# Mutating a nanobody against YdaS

The target is YdaS, a Cro-superfamily DNA-binding transcriptional regulator from Herbaspirillum.

Target sequence: MTLLQFLNSLSPESRARLAVHCETSFEYLRQIGYGNRPCSPKIAVCIERESGGIITRKSLFPNDWEKVWPELAVEELSSRSELG

Starting nanobody, numbered sequentially along the chain: QVQLVESGGGLVQAGGSLRLSCAASGYISSSYNIGWFRQAPGKEREGVAAMLYDGDSPLYADSVKGRFTISRDKGKNTVYLQMDSLKPEDTATYYCAATVYISGGGFTYQWGQGTQVTVSS

Backbone model:
């Protein structure tokens, strides 16, 4: 599932709540999905949390996730995860 | 703190069906996301389906959409995963997990123990 598919699946009420929880506008989130705006680490954490883990911060940071969250690389080796 | 217990795993032939259950205890809230994840040997754990507390449509990974159905019975704090048209590539340990909020806008996962699903060809 892509970020755009996730965003498009939401009702108008849920879109507003997501924007509030992520401390941004829904339109900014949509622009991230189109690739027109960068995703910040804060927004990536929010999206993973609010999607119940279907959209991951690794998927939002495909080139840089190891640099931003080095603990996720260790997690793959141990199969243990307590992230937030 | 929520405690999660999965059940319903087993061995099934391709094209068959299984229903997984996730019983939650010690945490009663309508404001948590809960879902199903799976991990095959040598692979990363992946999200399969999620039920969001906002009451919107469930989310599915593309690999299971149209074959798997997540549902919740909040009166019993139980989440189900109906798995139909099972394929050998669905073979994995299946985990339920809750997204637990922590201060500052972060989160962590609270994992169940896992239940094995094996789909023979």
């Amino acid at each position: 599932m892509t970020l755009l598919q996730f965003l498009n699946s939401l009702s108008p009420e849920s879109r507003a709540r997501l924007a509030v929880h992520c401390e941004t506008s829904f339109e900014y989130l949509r622009q991230i999905g189109y690739g027109n705006r960068p995703c910040s680490p804060k927004i990536a954490v929010c999206i993973e949390r609010e999607s119940g883990g279907i959209i991951t911060r690794k998927s939002l940071f495909p080139n840089d996730w190891e640099k931003v969250w080095p603990e996720l690389a260790v997690e793959e080796l141990s199969s243990r995860s307590e992230l937030g | 703190q929520v405690q999660l217990v999965e059940s319903g795993g087993g061995l099934v032939q391709a094209g068959g069906s299984l229903r997984l259950s996730c019983a939650a205890s010690g945490y009663i809230s309508s404001s948590y996301n809960i879902g199903w994840f799976r991990q095959a040997p040598g692979k990363e754990r992946e999200g399969v389906a999620a039920m969001l507390y906002d009451g919107d449509s469930p989310l599915y990974a593309d690999s299971v959409k149209g074959r798997f159905t997540i549902s919740r019975d909040k009166g019993k704090n139980t989440v189900y995963l109906q798995m139909d048209s099972l394929k050998p590539e669905d073979t994995a340990t299946y985990y339920c997990a809750a997204t637990v909020y922590i201060s500052g806008g972060g989160f962590t996962y609270q994992w169940g123990q896992g239940t094995q699903v094996t789909v023979s060809s």

All structures and binding outcomes here are computed, not measured.

## CDR2 and the middle of CDR3

Would the binder bind better or worse after D54W? Better, by prediction. In CDR2, D54 forms a salt bridge with target R17. Tryptophan instead packs against the target's F6, L10, S14, R17, L18 and E50, and hydrogen-bonds to E50. This partly greasy patch may prefer an uncharged side chain. W54 carries forward.

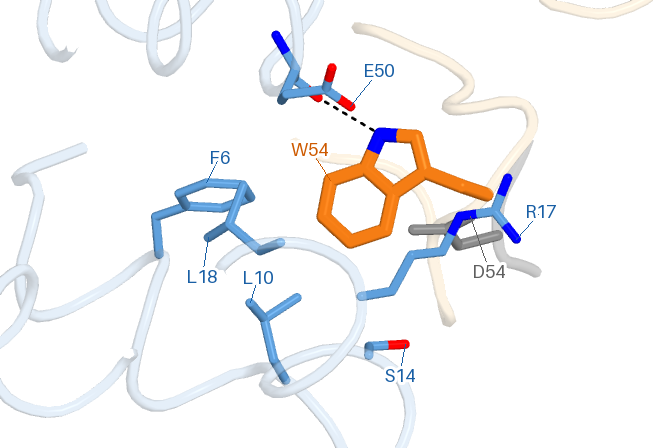
D54W beside target F6, L10, S14, R17, L18 and E50, with the old side chain gray, the new one orange and target residues blue. Dashes in these pictures mark polar contacts in a single prediction; a bond that most other predictions lack is treated as absent in the text.

Will the target be bound less tightly after I102G? Yes, the prediction is weaker. Neither residue at this CDR3 position holds a steady contact, but binder W54 loses target L18 and its bond to the E50 backbone. Glycine may make the loop too flexible, so I102 stays.

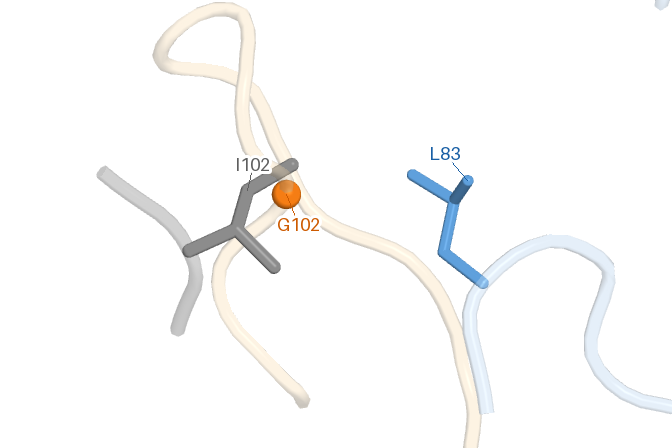
I102G near target L83.

Would G105A tighten or loosen the modelled grip? Loosen it greatly. The backbone of G105, in CDR3, hydrogen-bonds to target R49, and with alanine the binder has no reliable pose. Perhaps the loop needs a bend that only glycine makes easily. G105 stays.

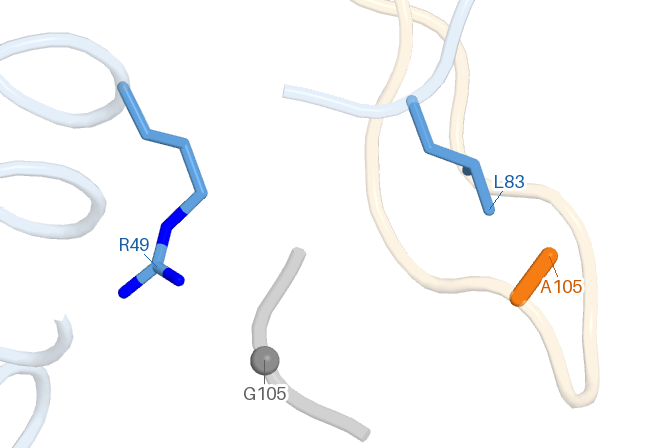
G105A laid onto the earlier pose, with target R49 and L83.

Does W54R push predicted affinity up or down? Far down. Arginine gives up tryptophan's broad packing and touches only target R17, another positive charge. Repulsion is a likely cause, and W54 remains in the best design so far.

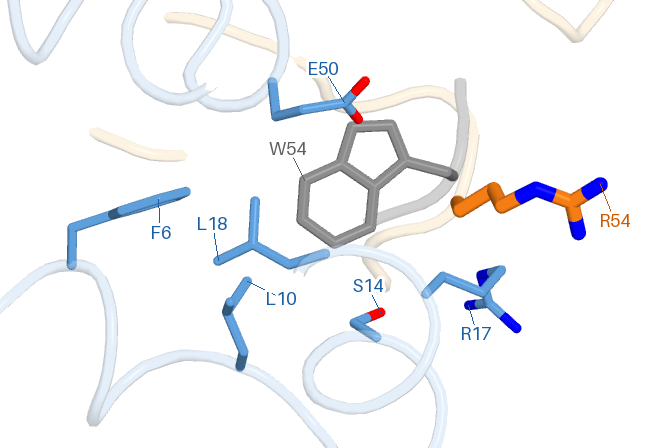
W54R with target F6, L10, S14, R17, L18 and E50.

## The flanks of CDR3 and the target's S11 loop

Do F107Y and T108R together improve or spoil binding? They are predicted to spoil it badly. In CDR3, F107 lies against target V45, E48, R49 and R57. Tyrosine hydrogen-bonds to E48 but no longer packs against it or R57. Binder R108 only grazes target E82 and L83, where threonine had no steady partner. Either mutation could be responsible, and neither is kept.

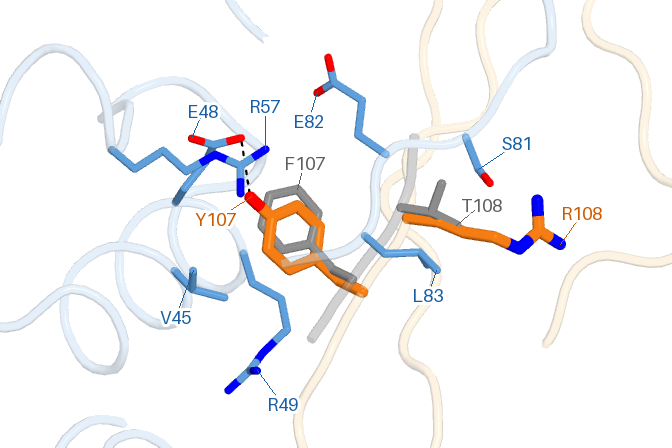
F107Y and T108R with target V45, E48, R49, R57, E82 and L83.

Say we engineer D56G into CDR2: gain, loss or no real change? A predicted loss. D56 hydrogen-bonds to target S11, including its backbone, and to S14. Glycine has no side chain to accept those bonds, which probably explains the drop. D56 stays.

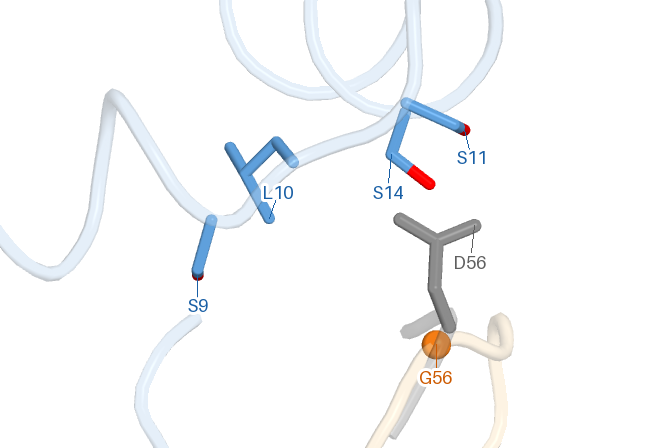
D56G beside target S9, L10, S11 and S14.

Would the binder do better or worse with T99K? Far worse, the computation suggests. T99, in CDR3, rests against target R49, and the lysine design finds no dependable pose. A long, charged side chain may not fit this spot, so threonine remains.

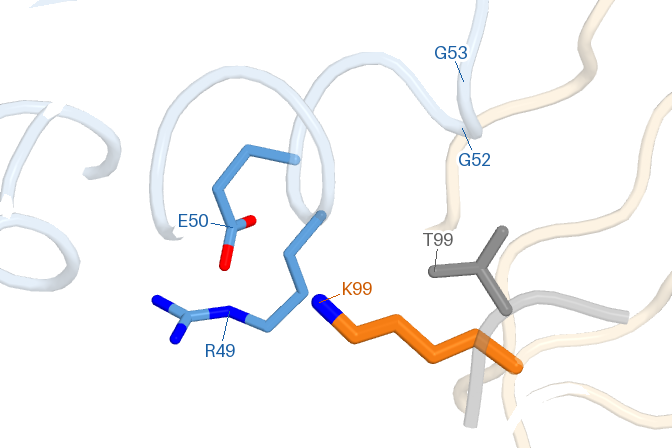
T99K laid onto the earlier pose, with target R49, E50, G52 and G53.

Will Y101Q make the target less tightly bound? No, predicted binding is about equal. In CDR3, Y101 packs against target R49 and E50 and hydrogen-bonds to E50. Glutamine keeps only the R49 contact, suggesting that the hydrogen bond is dispensable. Y101 stays in the best design so far.

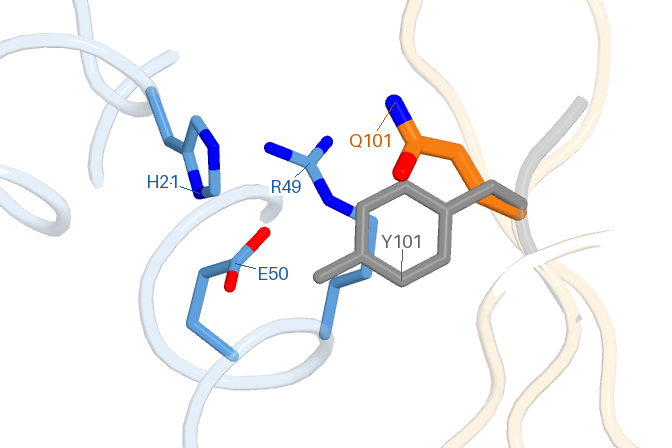
Y101Q with target H21, R49 and E50.

Would Q110Y tighten or loosen the grip? It is expected to tighten it. Neither side chain, near the end of CDR3, steadily touches the target. Binder T99 gains a contact with target G52, so the loop may settle differently, but the contacts give no direct explanation. Y110 carries forward alongside W54.

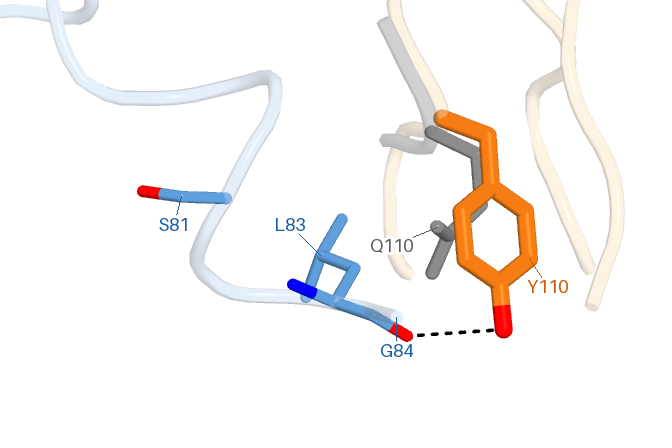
Q110Y near target S81, L83 and G84.

## Around the target's S14, E50 and C-terminal tail

Do W54T and Y101F together move affinity up or down? Up, in the prediction. In CDR2, threonine replaces tryptophan's wide footprint with a contact to target S14, while binder D56 picks up target L10. In CDR3, F101 still packs against target R49 and E50, without tyrosine's hydrogen bond. Neither mutation can take the credit alone, but position 54 apparently does not require bulk. Both join Y110 in the best design so far.

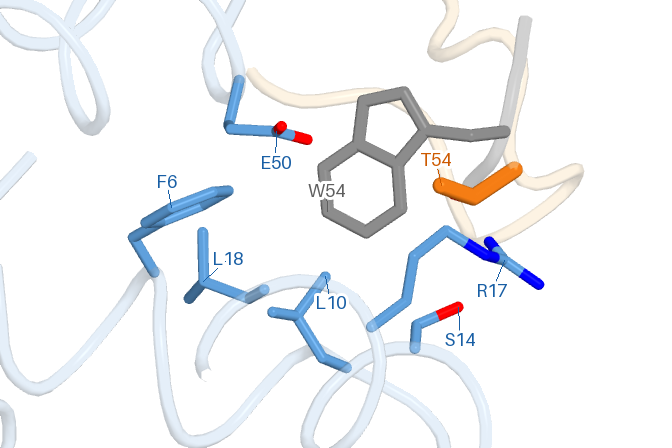
W54T with target F6, L10, S14, R17, L18 and E50.

Does T108Y tend to improve or spoil binding? It seems to do neither in the model. This CDR3 threonine brushes target S81 and E82, whereas tyrosine packs against R80. The target's tail may be too mobile to reward an extra contact. T108 stays.

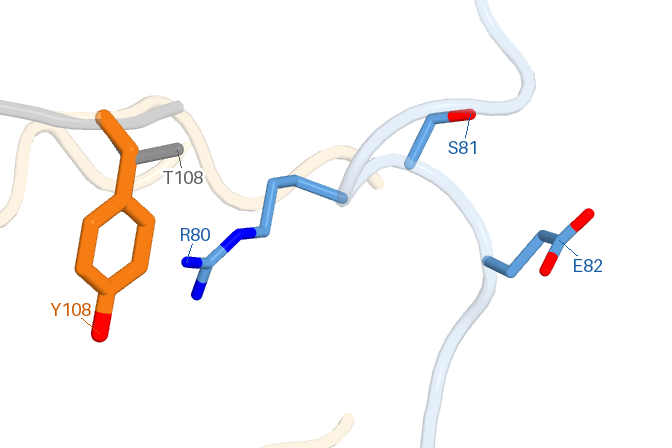
T108Y beside target R80, S81 and E82.

Say we put both L52I and D56E into CDR2: gain, loss or no change? A computed loss. Binder I52 touches target S51 just as leucine does, and E56 keeps aspartate's packing on target L10 and its bonds to S11 and S14. The contacts explain neither the drop nor which mutation causes it. Both are set aside.

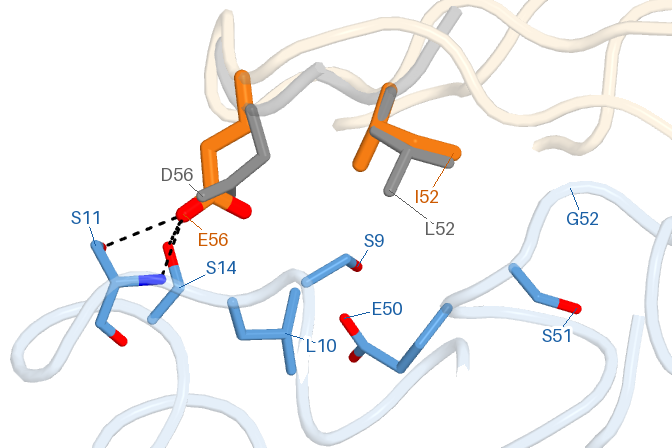
L52I and D56E with target L10, S11, S14 and S51.

Would binding be better or worse after G106A? Neither, it is predicted to be similar. G106, in CDR3, only skims target V45 and R49, and alanine skims R49 and G84. Unlike its neighbor at 105, this position appears to have room for a methyl group. Glycine is retained.

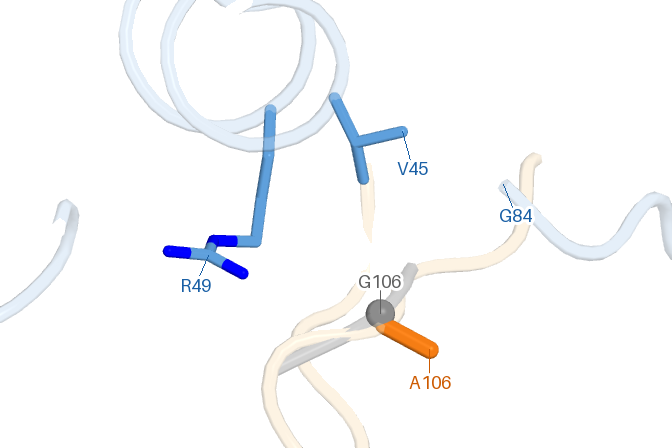
G106A near target V45, R49 and G84.

## The target's R49–I54 stretch

Will the target be held less tightly after N33R? Yes, far less tightly by prediction. N33, in CDR1, hydrogen-bonds to the backbone of target R49 and touches G52. Arginine keeps G52 but shifts the bond to the E50 backbone, while binder L52, Y53 and D56 all lose packing. The longer side chain may push CDR2 out of place. N33 stays.

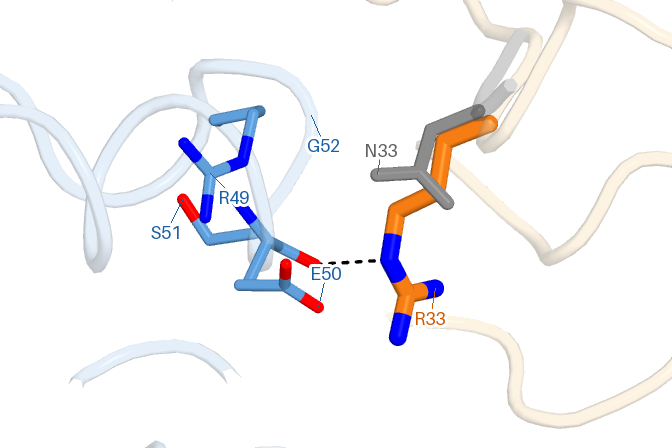
N33R with target R49, E50, S51 and G52.

Would Y53R tighten or loosen the grip? The model expects it to loosen. Y53, in CDR2, packs against target R17 and hydrogen-bonds to E50. Arginine makes a salt bridge with E50 and a hydrogen bond to target H21, but loses R17. These polar links apparently do not make up for the ring's packing, so Y53 remains.

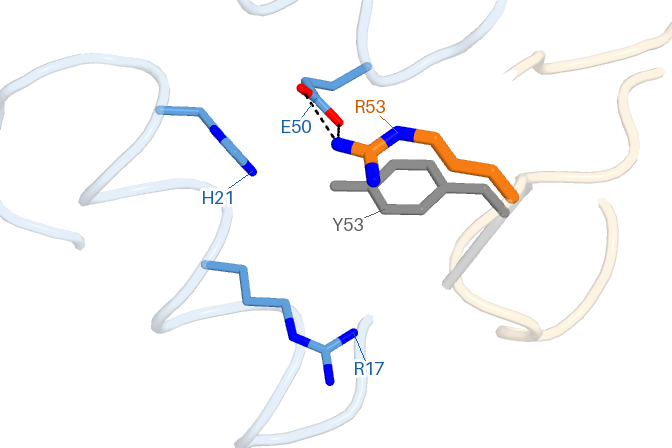
Y53R with target R17, H21 and E50.

Does L59E send predicted affinity up or down? Sharply down. L59, in CDR2, nestles among target M1, F6, S51 and I54, and with glutamate no trustworthy pose emerges. Burying a charge in this mostly hydrophobic patch is probably too costly. L59 stays.

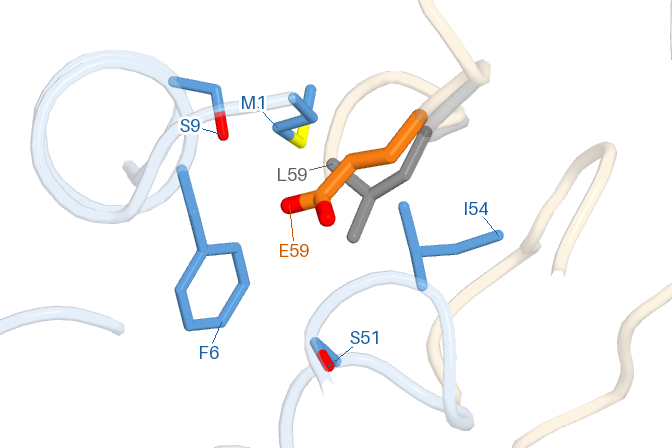
L59E laid onto the earlier pose, with target M1, F6, S51 and I54.

Does F107P improve or spoil binding? It is predicted to spoil it severely. Proline touches target E48, R49 and R57, but loses phenylalanine's contact with V45. Its small ring covers less surface and constrains the CDR3 backbone, and either could matter. F107 is kept.

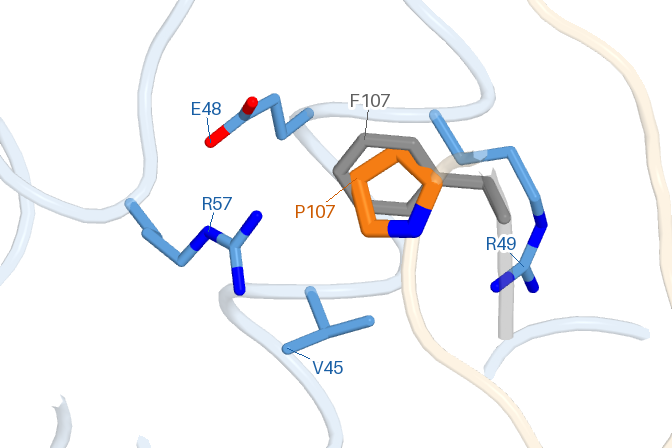
F107P with target V45, E48, R49 and R57.

Say we engineer T99D into CDR3: gain, loss or no real change? A large predicted loss. Threonine packs against target R49 and G52, while aspartate hardly reaches them and forms no salt bridge with R49. Since lysine also fares badly, the site seems to favor a compact, neutral residue. T99 stays.

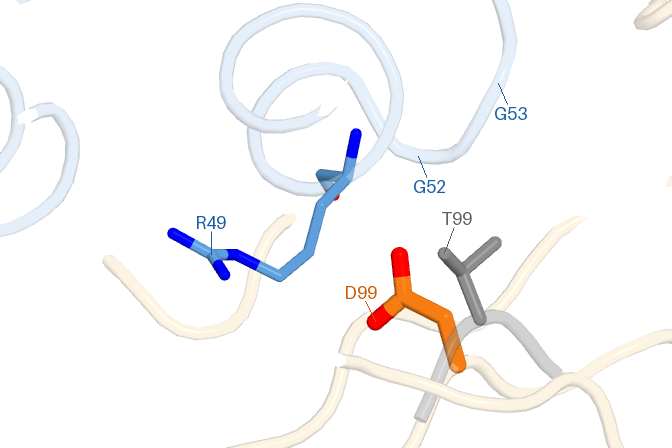
T99D with target R49, G52 and G53.

## What the target wants from a binder

The best design overall differs from the start by D54T, Y101F and Q110Y. It has a confidently modelled interface and is predicted to bind far better than the starting nanobody.

Its sequence: QVQLVESGGGLVQAGGSLRLSCAASGYISSSYNIGWFRQAPGKEREGVAAMLYTGDSPLYADSVKGRFTISRDKGKNTVYLQMDSLKPEDTATYYCAATVFISGGGFTYYWGQGTQVTVSS

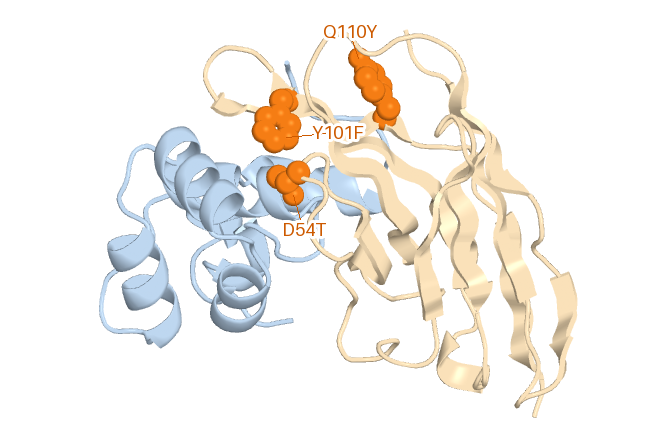
The final complex, with the target pale blue, the binder pale orange and the side chains that differ from the start as orange spheres.

Around target R49, the predictions favor a close fit from binder N33, a compact neutral T99, glycine at 105 and phenylalanine at 107. Binder F101 also packs here, though that position is more forgiving.

In CDR2, they favor hydrophobic L59 against target M1, F6 and I54, aromatic Y53 against target R17, and D56 to hydrogen-bond with target S11 and S14. Binder position 54 does best uncharged, as tryptophan or as threonine paired with F101. Isoleucine at 102 and tyrosine at 110 are preferred despite having no steady contacts, while 106 and 108 tolerate some change.

The predictions argue against charge at binder positions 59 and 99, arginine at 33, 53 or 54, glycine at 56 or 102, alanine at 105 and proline at 107. On this target, they tend to favor snug, neutral packing over added charge.